Mutations in a nanobody designed against a bacterial FdxN element excision controlling factor protein

The starting design was a nanobody modelled with all three CDR loops and part of its framework against a bacterial FdxN element excision controlling factor protein. No experimental measurements were used, and all structures and binding effects are computational predictions. Residues are numbered sequentially along each chain, not by an antibody scheme.

Target: MDCQVESYQAIAQEIINDYARYQPSLGEIELRAIADGDSYLLISFGWNGDRRVHSTIIHLRIVDGKFWIERDETEEGVTQDLLERNVPKSDIVLAFYHPEDRKLTEFANA

Starting design: QVQLQESGGGLVQAGGSLRLSCAASGTIFGILERGWYRQAPGKEREFVAAIVFRDLPLYADSVKGRFTISRDNAKNTVYLQMNSLKPEDTAVYYCAVIALLRLGPGPYTYWGQGTQVTVSS

Predicted complex (target, then binder):
Amino acid sequence: MDCQVESYQAIAQEIINDYARYQPSLGEIELRAIADGDSYLLISFGWNGDRRVHSTIIHLRIVDGKFWIERDETEEGVTQDLLERNVPKSDIVLAFYHPEDRKLTEFANA
Amino acid sequence: QVQLQESGGGLVQAGGSLRLSCAASGTIFGILERGWYRQAPGKEREFVAAIVFRDLPLYADSVKGRFTISRDNAKNTVYLQMNSLKPEDTAVYYCAVIALLRLGPGPYTYWGQGTQVTVSS
Repeated sequence: MDCQVESYQAIAQEIINDYARYQPSLGEIELRAIADGDSYLLISFGWNGDRRVHSTIIHLRIVDGKFWIERDETEEGVTQDLLERNVPKSDIVLAFYHPEDRKLTEFANA
Repeated sequence: QVQLQESGGGLVQAGGSLRLSCAASGTIFGILERGWYRQAPGKEREFVAAIVFRDLPLYADSVKGRFTISRDNAKNTVYLQMNSLKPEDTAVYYCAVIALLRLGPGPYTYWGQGTQVTVSS
């Protein structure tokens, strides 16, 4: 309960910190890990020539003892990062899907 | 272990086109970036193009508008379509995959063996 929430907070922080160690090959693009309360973000920003790059790559929340994935632009999905750390599928919500569409997944509705 | 194999290089006249392919054998976990570098004789290896995360394509200024990076996840393959080729594009082209190793030092870069592209006048 409280121990699991603290464990999930540590997991979320570790995930965004791990991704933030990566430096894109195009050096004008930066990554920043940001955590505030139970929200955990990885943002990318910079320039590719004259094109503005600015995006949230990962947005995780911890809500009622579960991970809510609000945004995930990673190639394999941040769910793999969670599963590898032994977070059960029943504790993961794909919040970037409409609630009706979550029923089609193997993850939690809420 | 993971191996990257480039193909599609060769000799082409200026103004022509080539398509490079990079097929990965084995499973790479934690992929952050799939891309291409090149190295001309006497020069340092330089960045050409990459897909970062799921769908962010990035290009070196020297190839922007002429080269297009894409991928086919079902074939675990990344492509570089090279149009309007110039003699300055002559180089060995290397495929690279950057992945996050959670328990070791990281991220780690996997490199292909390289494929020669020669653009004649």

The binder's Leu32, Val52, Phe53, Ile98 and Pro107 surrounded the target's Tyr22, with Phe53 also reaching Tyr19, Leu31, Ile57 and Thr74. Binder Glu33 and Tyr37 hydrogen-bonded to target Ser25, while binder Arg34 and Arg71 formed salt bridges with target Glu75. CDR3 lay along the helical residues Asp18 and Arg21 of the target. Each candidate added mutations to the best binder so far, called the working design, and was compared with it.

With R54K/P105G/G106E, the binder was expected to bind more tightly, and this candidate became the working design. In CDR2, Lys54 kept a backbone hydrogen bond to target Glu73 but lacked the arginine's salt bridge. In CDR3, Gly105 gained a backbone hydrogen bond to target Arg21, which Glu106 only grazed. Replacing a rigid proline may have let the loop settle against the helix, although the three effects were not separated.

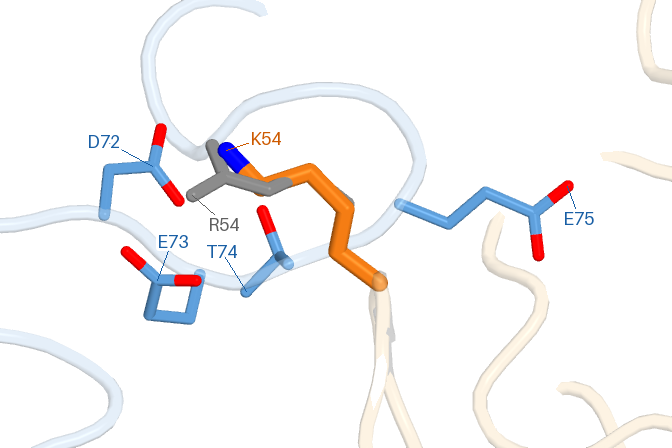
R54K near target Asp72, Glu73, Thr74 and Glu75, with the old side chain gray, the new one orange and the target's residues blue. The close-ups each come from a single predicted structure, whose polar contacts are dashed; the description keeps to bonds found in a majority of the models.

Following L32D/F53V/L56F, predicted binding was far weaker, and no reliable pose emerged. Binder Leu32 and Phe53 had both rested on target Tyr19 and Tyr22, and Leu56 on target Val53. Adding a charge and removing a ring in that hydrophobic cluster were plausible causes.

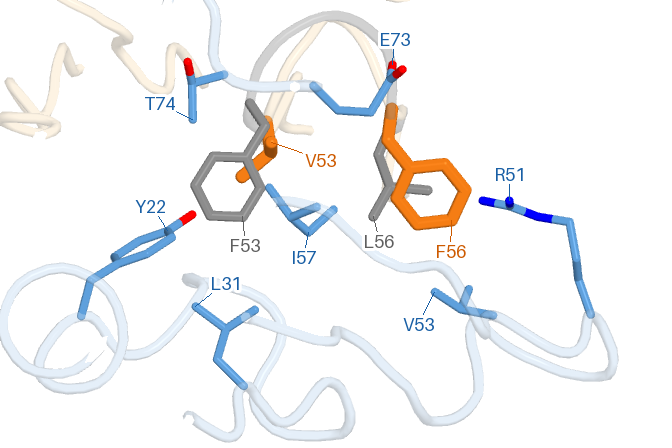
F53V/L56F laid onto the earlier design's pose, near target Tyr22, Leu31, Val53 and Ile57.

Once F29V/L56R/I98L was made, the modelled grip was much looser. Binder Arg56 left target Val53 for Ser55, Ile57 and a salt bridge with Glu73, which brought it close to the like charge of the target's Arg71. Val29 and Leu98 kept their predecessors' contacts, but binder Phe53 lost target Tyr19. The new salt bridge apparently did not offset the disturbance.

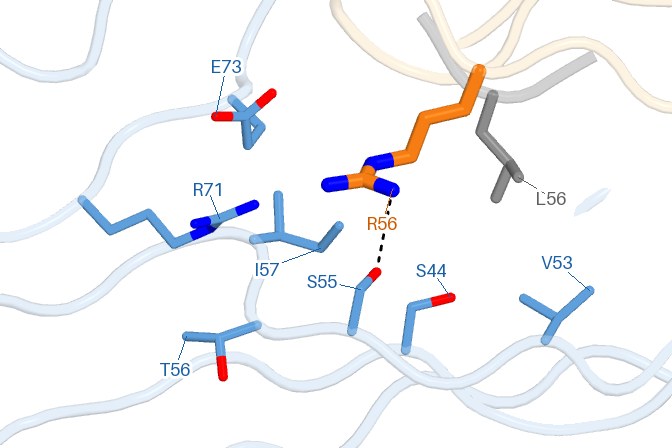
L56R near target Val53, Ser55, Ile57, Arg71 and Glu73.

With F29Y/L32F/R102S, the binder was expected to bind less tightly. In CDR1, Tyr29 reached target Glu84, and Phe32 retained the leucine's two tyrosine partners. In CDR3, Ser102 gave up the arginine's contact with Glu84. That loss or crowding by the larger Phe32 could have been responsible.

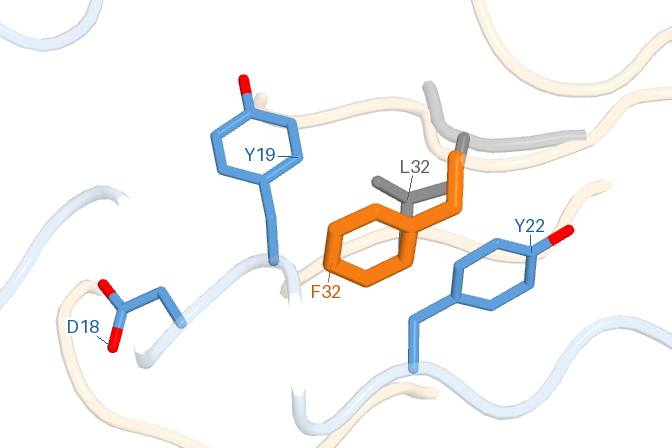
L32F beside target Asp18, Tyr19 and Tyr22.

Following L32F/L58Y, predicted binding fell sharply. Binder Leu58 had fitted against target Leu26, Ile29 and Asn48, whereas Tyr58 traded Asn48 for Pro24. Binder Phe53 also lost target Tyr22, and Pro57 switched its backbone hydrogen bond from target Arg51 to Asn48, suggesting that the added bulk displaced CDR2.

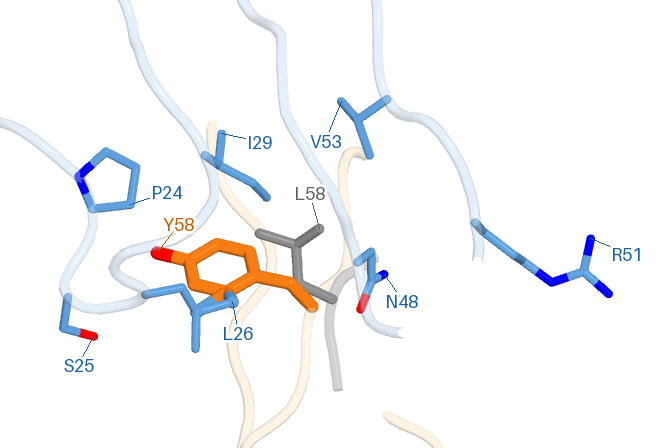
L58Y near target Pro24, Leu26, Ile29 and Asn48.

Once P57L/L103V was made, the binder was predicted to grip more tightly, and both mutations were carried forward. In CDR2, Leu57 preserved the backbone hydrogen bond to target Arg51. In CDR3, Val103 rested against target Arg85, where the leucine had had no stable partner, and Gly104 gained a backbone hydrogen bond to target Asp18. The shorter side chain may have seated CDR3 better, though Leu57 could also have contributed.

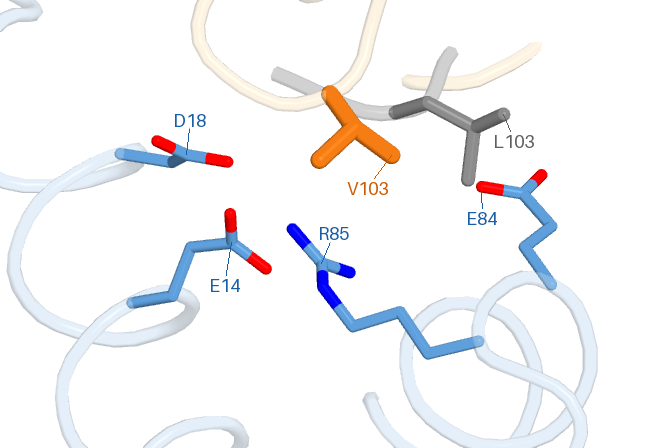
L103V near target Glu14, Asp18, Glu84 and Arg85.

With G30S/V103L, weaker binding was expected. Binder Ser30 lost the glycine's backbone hydrogen bond to target Glu76, although neighboring Ile31 formed one instead. The restored Leu103 touched target Glu84 and Arg85, but binder Gly105 lost its bond to target Arg21. This was consistent with the longer side chain shifting CDR3.

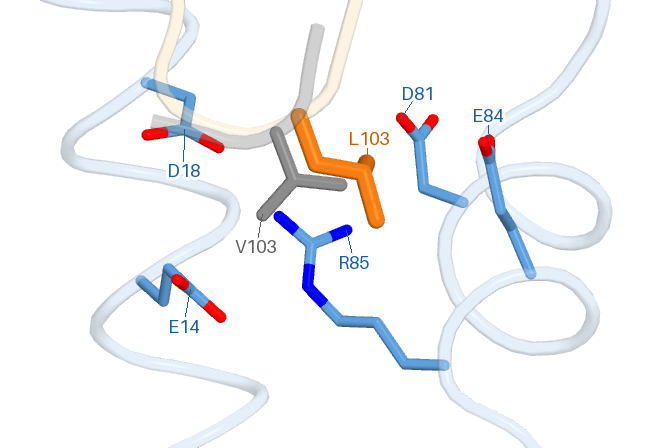
V103L near target Asp18, Asp81, Glu84 and Arg85.

Following D55I/I98K, the binder was predicted to bind less tightly. Binder Ile55 met target Ile57 and Glu73, where the aspartate had made no lasting contact. Lys98 exchanged the isoleucine's packing on target Tyr22 for a hydrogen bond to Ser25, and binder Pro107 lost target Arg21. Thinner hydrophobic cover on this helix and loop may have outweighed the gains.

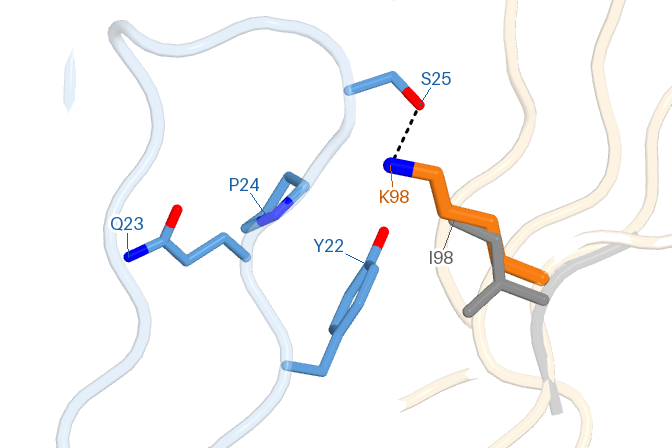
I98K near target Tyr22, Gln23, Pro24 and Ser25.

Once I31Y/I98P was made, the computed grip was far looser, and the binder could not be placed with confidence. The two isoleucines had contacted target Glu75 and Tyr22, respectively. Proline may have distorted the base of CDR3, or tyrosine may have crowded CDR1.

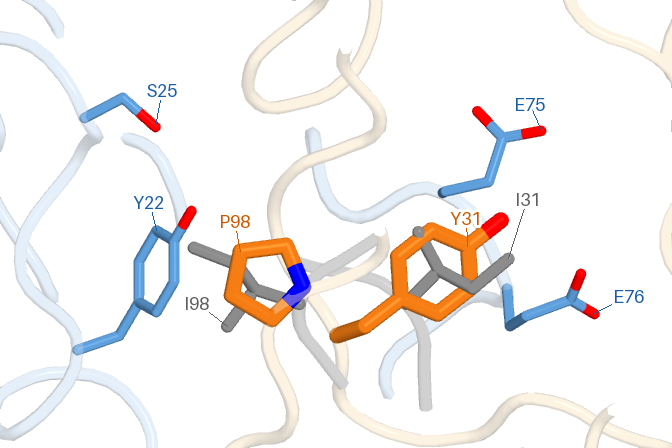
I31Y/I98P near target Tyr22, Ser25, Glu75 and Glu76.

With D55I/L56I/I98K, the binder was expected to bind less tightly. Binder Ile55 and Lys98 behaved as before, and Ile56 kept the leucine's contact with target Val53. Both Lys98 and Phe53 of the binder now missed target Tyr22, so poorer packing around that ring was again a possible cause.

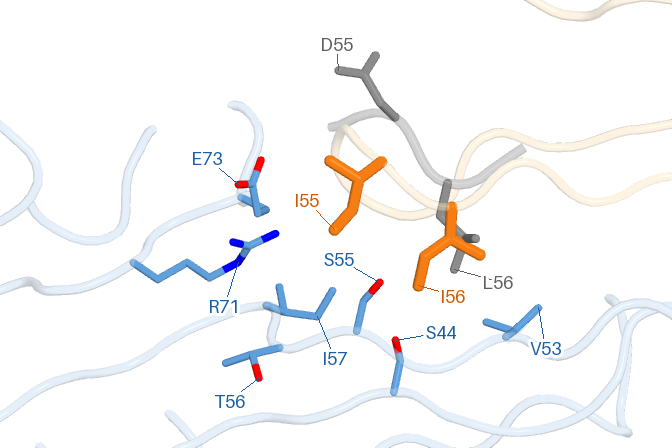
D55I/L56I near target Val53, Ser55, Ile57 and Glu73.

Following G30S/I98K/P107M, predicted binding was about the same, and the working design was retained. This time binder Lys98 stayed on target Tyr22 while hydrogen-bonding to Ser25 and the Gln23 backbone. Met107 kept the proline's partners, and Ser30 bonded to target Tyr19 and Asp81 in place of Glu76. These gains may have been cancelled by the loss of target contacts from binder Val103 and Gly104.

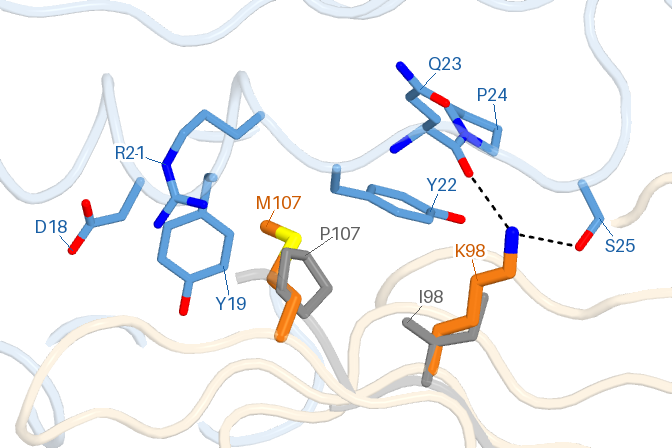
I98K/P107M near target Arg21, Tyr22, Gln23 and Ser25.

Once F53Y/L58S/G104R was made, the modelled grip loosened greatly. Binder Tyr53 held only Tyr22 and Ile57 of the phenylalanine's target partners, and Ser58 held only Leu26. Arg104 lost the glycine's backbone hydrogen bonds to target Asp18 and Arg21. Hydroxyl groups probably suited the two hydrophobic sites poorly, but all three mutations removed contacts.

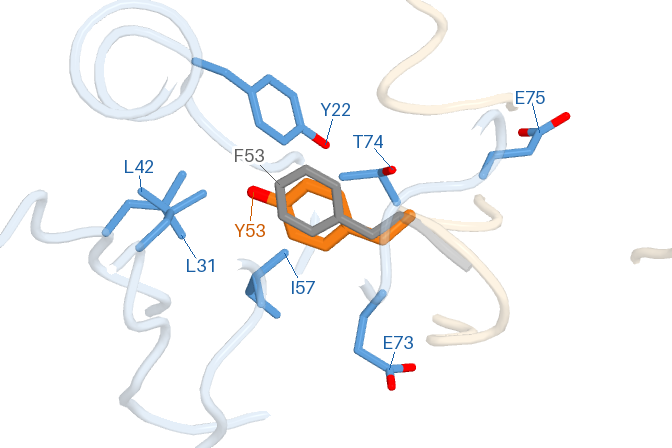
F53Y near target Tyr22, Leu31, Ile57 and Thr74.

With K54R/Y59D, the binder was expected to bind about as tightly, so neither mutation was kept. Binder Arg54 regained its salt bridge with target Glu73, and Asp59 hydrogen-bonded to target Asn48, as the tyrosine's backbone had. The salt bridge brought no evident net benefit in this pairing.

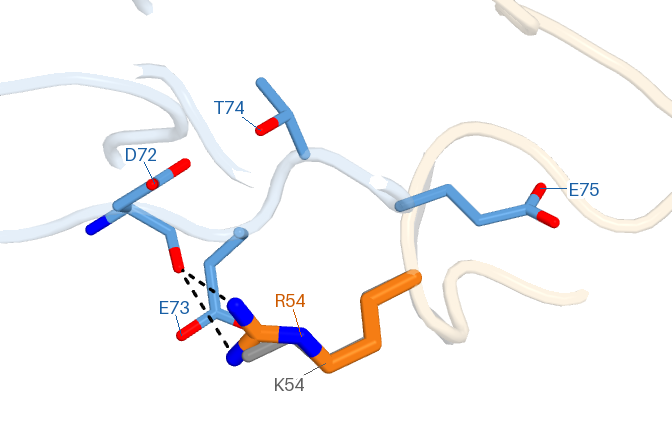
K54R near target Asp72, Glu73, Thr74 and Glu75.

Following I28H/V52W/F53W, predicted binding was much weaker. Binder His28 remained peripheral. Trp52 extended beyond target Tyr22 to Pro24, Ile29 and Leu31, while Trp53 gained target Leu42 but left Tyr22. Binder Glu33 lost its hydrogen bonds to target Ser25, suggesting that two large rings made their contacts at the expense of the surrounding fit.

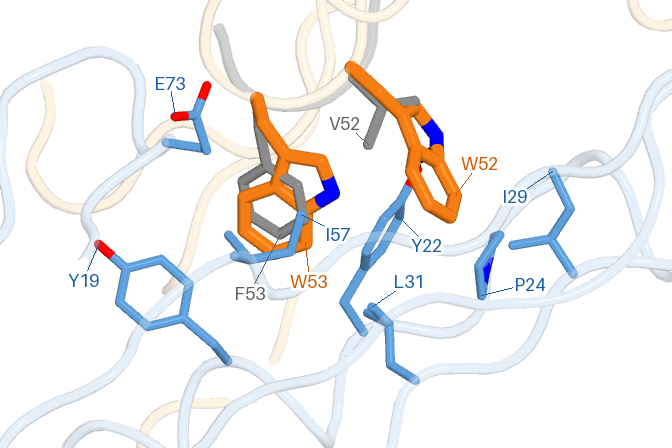
V52W/F53W near target Tyr19, Tyr22, Pro24, Ile29, Leu31 and Ile57.

Once G30T/Y59F was made, the binder was predicted to grip about as tightly, and the working design stood. Binder Thr30 leaned on target Tyr19, and the backbone hydrogen bond to target Glu76 passed to binder Ile31. Phe59 kept the backbone bond to target Asn48, which required no tyrosine hydroxyl.

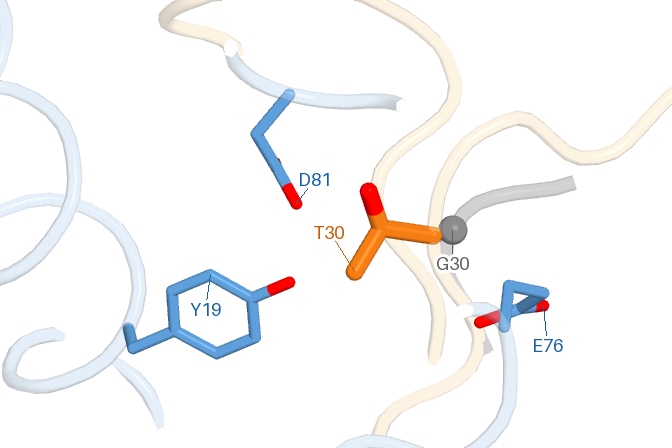
G30T near target Tyr19, Glu76 and Asp81.

With L32M/L56F, looser binding was expected. Binder Met32 stayed on target Tyr19 and Tyr22, but Phe56 moved from target Val53 to Ser55, Ile57 and Glu73. Binder Gly104 and Pro107 also lost contacts with target Arg21 and Tyr22, respectively. Either replacement may have fitted less well than leucine.

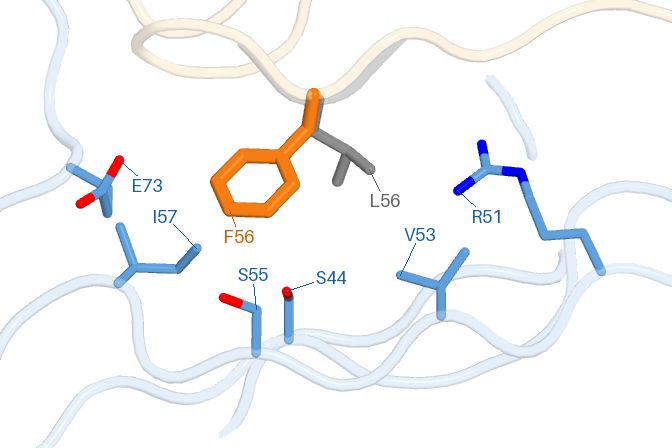
L56F near target Val53, Ser55, Ile57 and Glu73.

Following G30H/I98Y, the binder was predicted to bind less tightly. Binder His30 exchanged the bond to target Glu76 for hydrogen bonds to Asp81 and Glu84, while Tyr98 only brushed target Tyr22. The new polar contacts may not have repaid the loss of the isoleucine's packing.

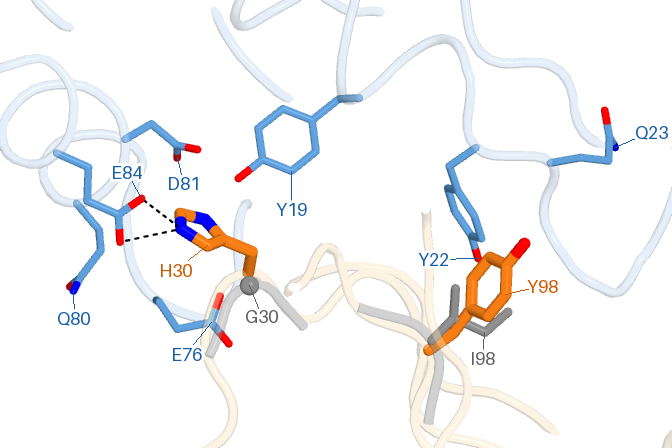
G30H/I98Y near target Tyr22, Glu76, Asp81 and Glu84.

The best design overall carried R54K/P57L/L103V/P105G/G106E. It had a confidently modelled interface and was predicted to bind more tightly than the starting design.

Final design: QVQLQESGGGLVQAGGSLRLSCAASGTIFGILERGWYRQAPGKEREFVAAIVFKDLLLYADSVKGRFTISRDNAKNTVYLQMNSLKPEDTAVYYCAVIALLRVGGEPYTYWGQGTQVTVSS

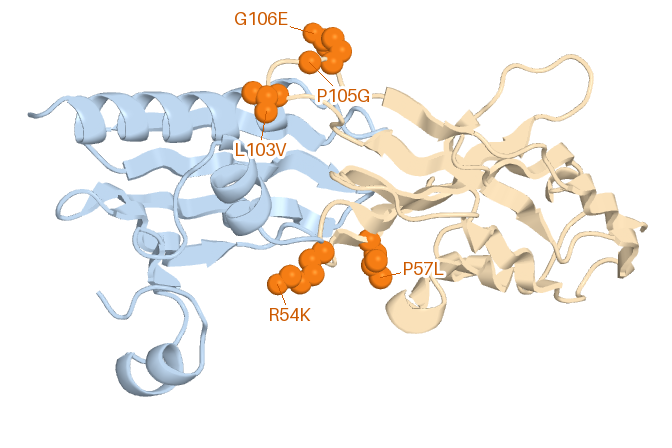
The whole final complex, with the target pale blue, the binder pale orange and side chains that differ from the start as orange spheres.

The predictions favored closely fitted hydrophobic side chains around the target's Tyr19 and Tyr22, supplied by binder Leu32, Val52, Phe53 and Ile98. They also favored binder Leu56 against target Val53, and Leu58 against target Leu26 and Ile29. Polar support came from binder Glu33 and Tyr37 at target Ser25, and from binder Arg34 and Arg71 at target Glu75, though these were never varied. In CDR3, the preferred arrangement was a compact Val103 beside target Arg85, followed by two glycines whose backbones bonded to target Asp18 and Arg21. Binder positions 54 and 59 appeared more tolerant, as did position 30 for small residues.

Because mutations were always combined, individual preferences remained inferences. The predictions argued against replacing binder Phe53 or Leu58 with larger, smaller or more polar residues, against changing Leu32 or Leu56, and against gaining salt bridges or peripheral contacts at the cost of packing around the target's Tyr22.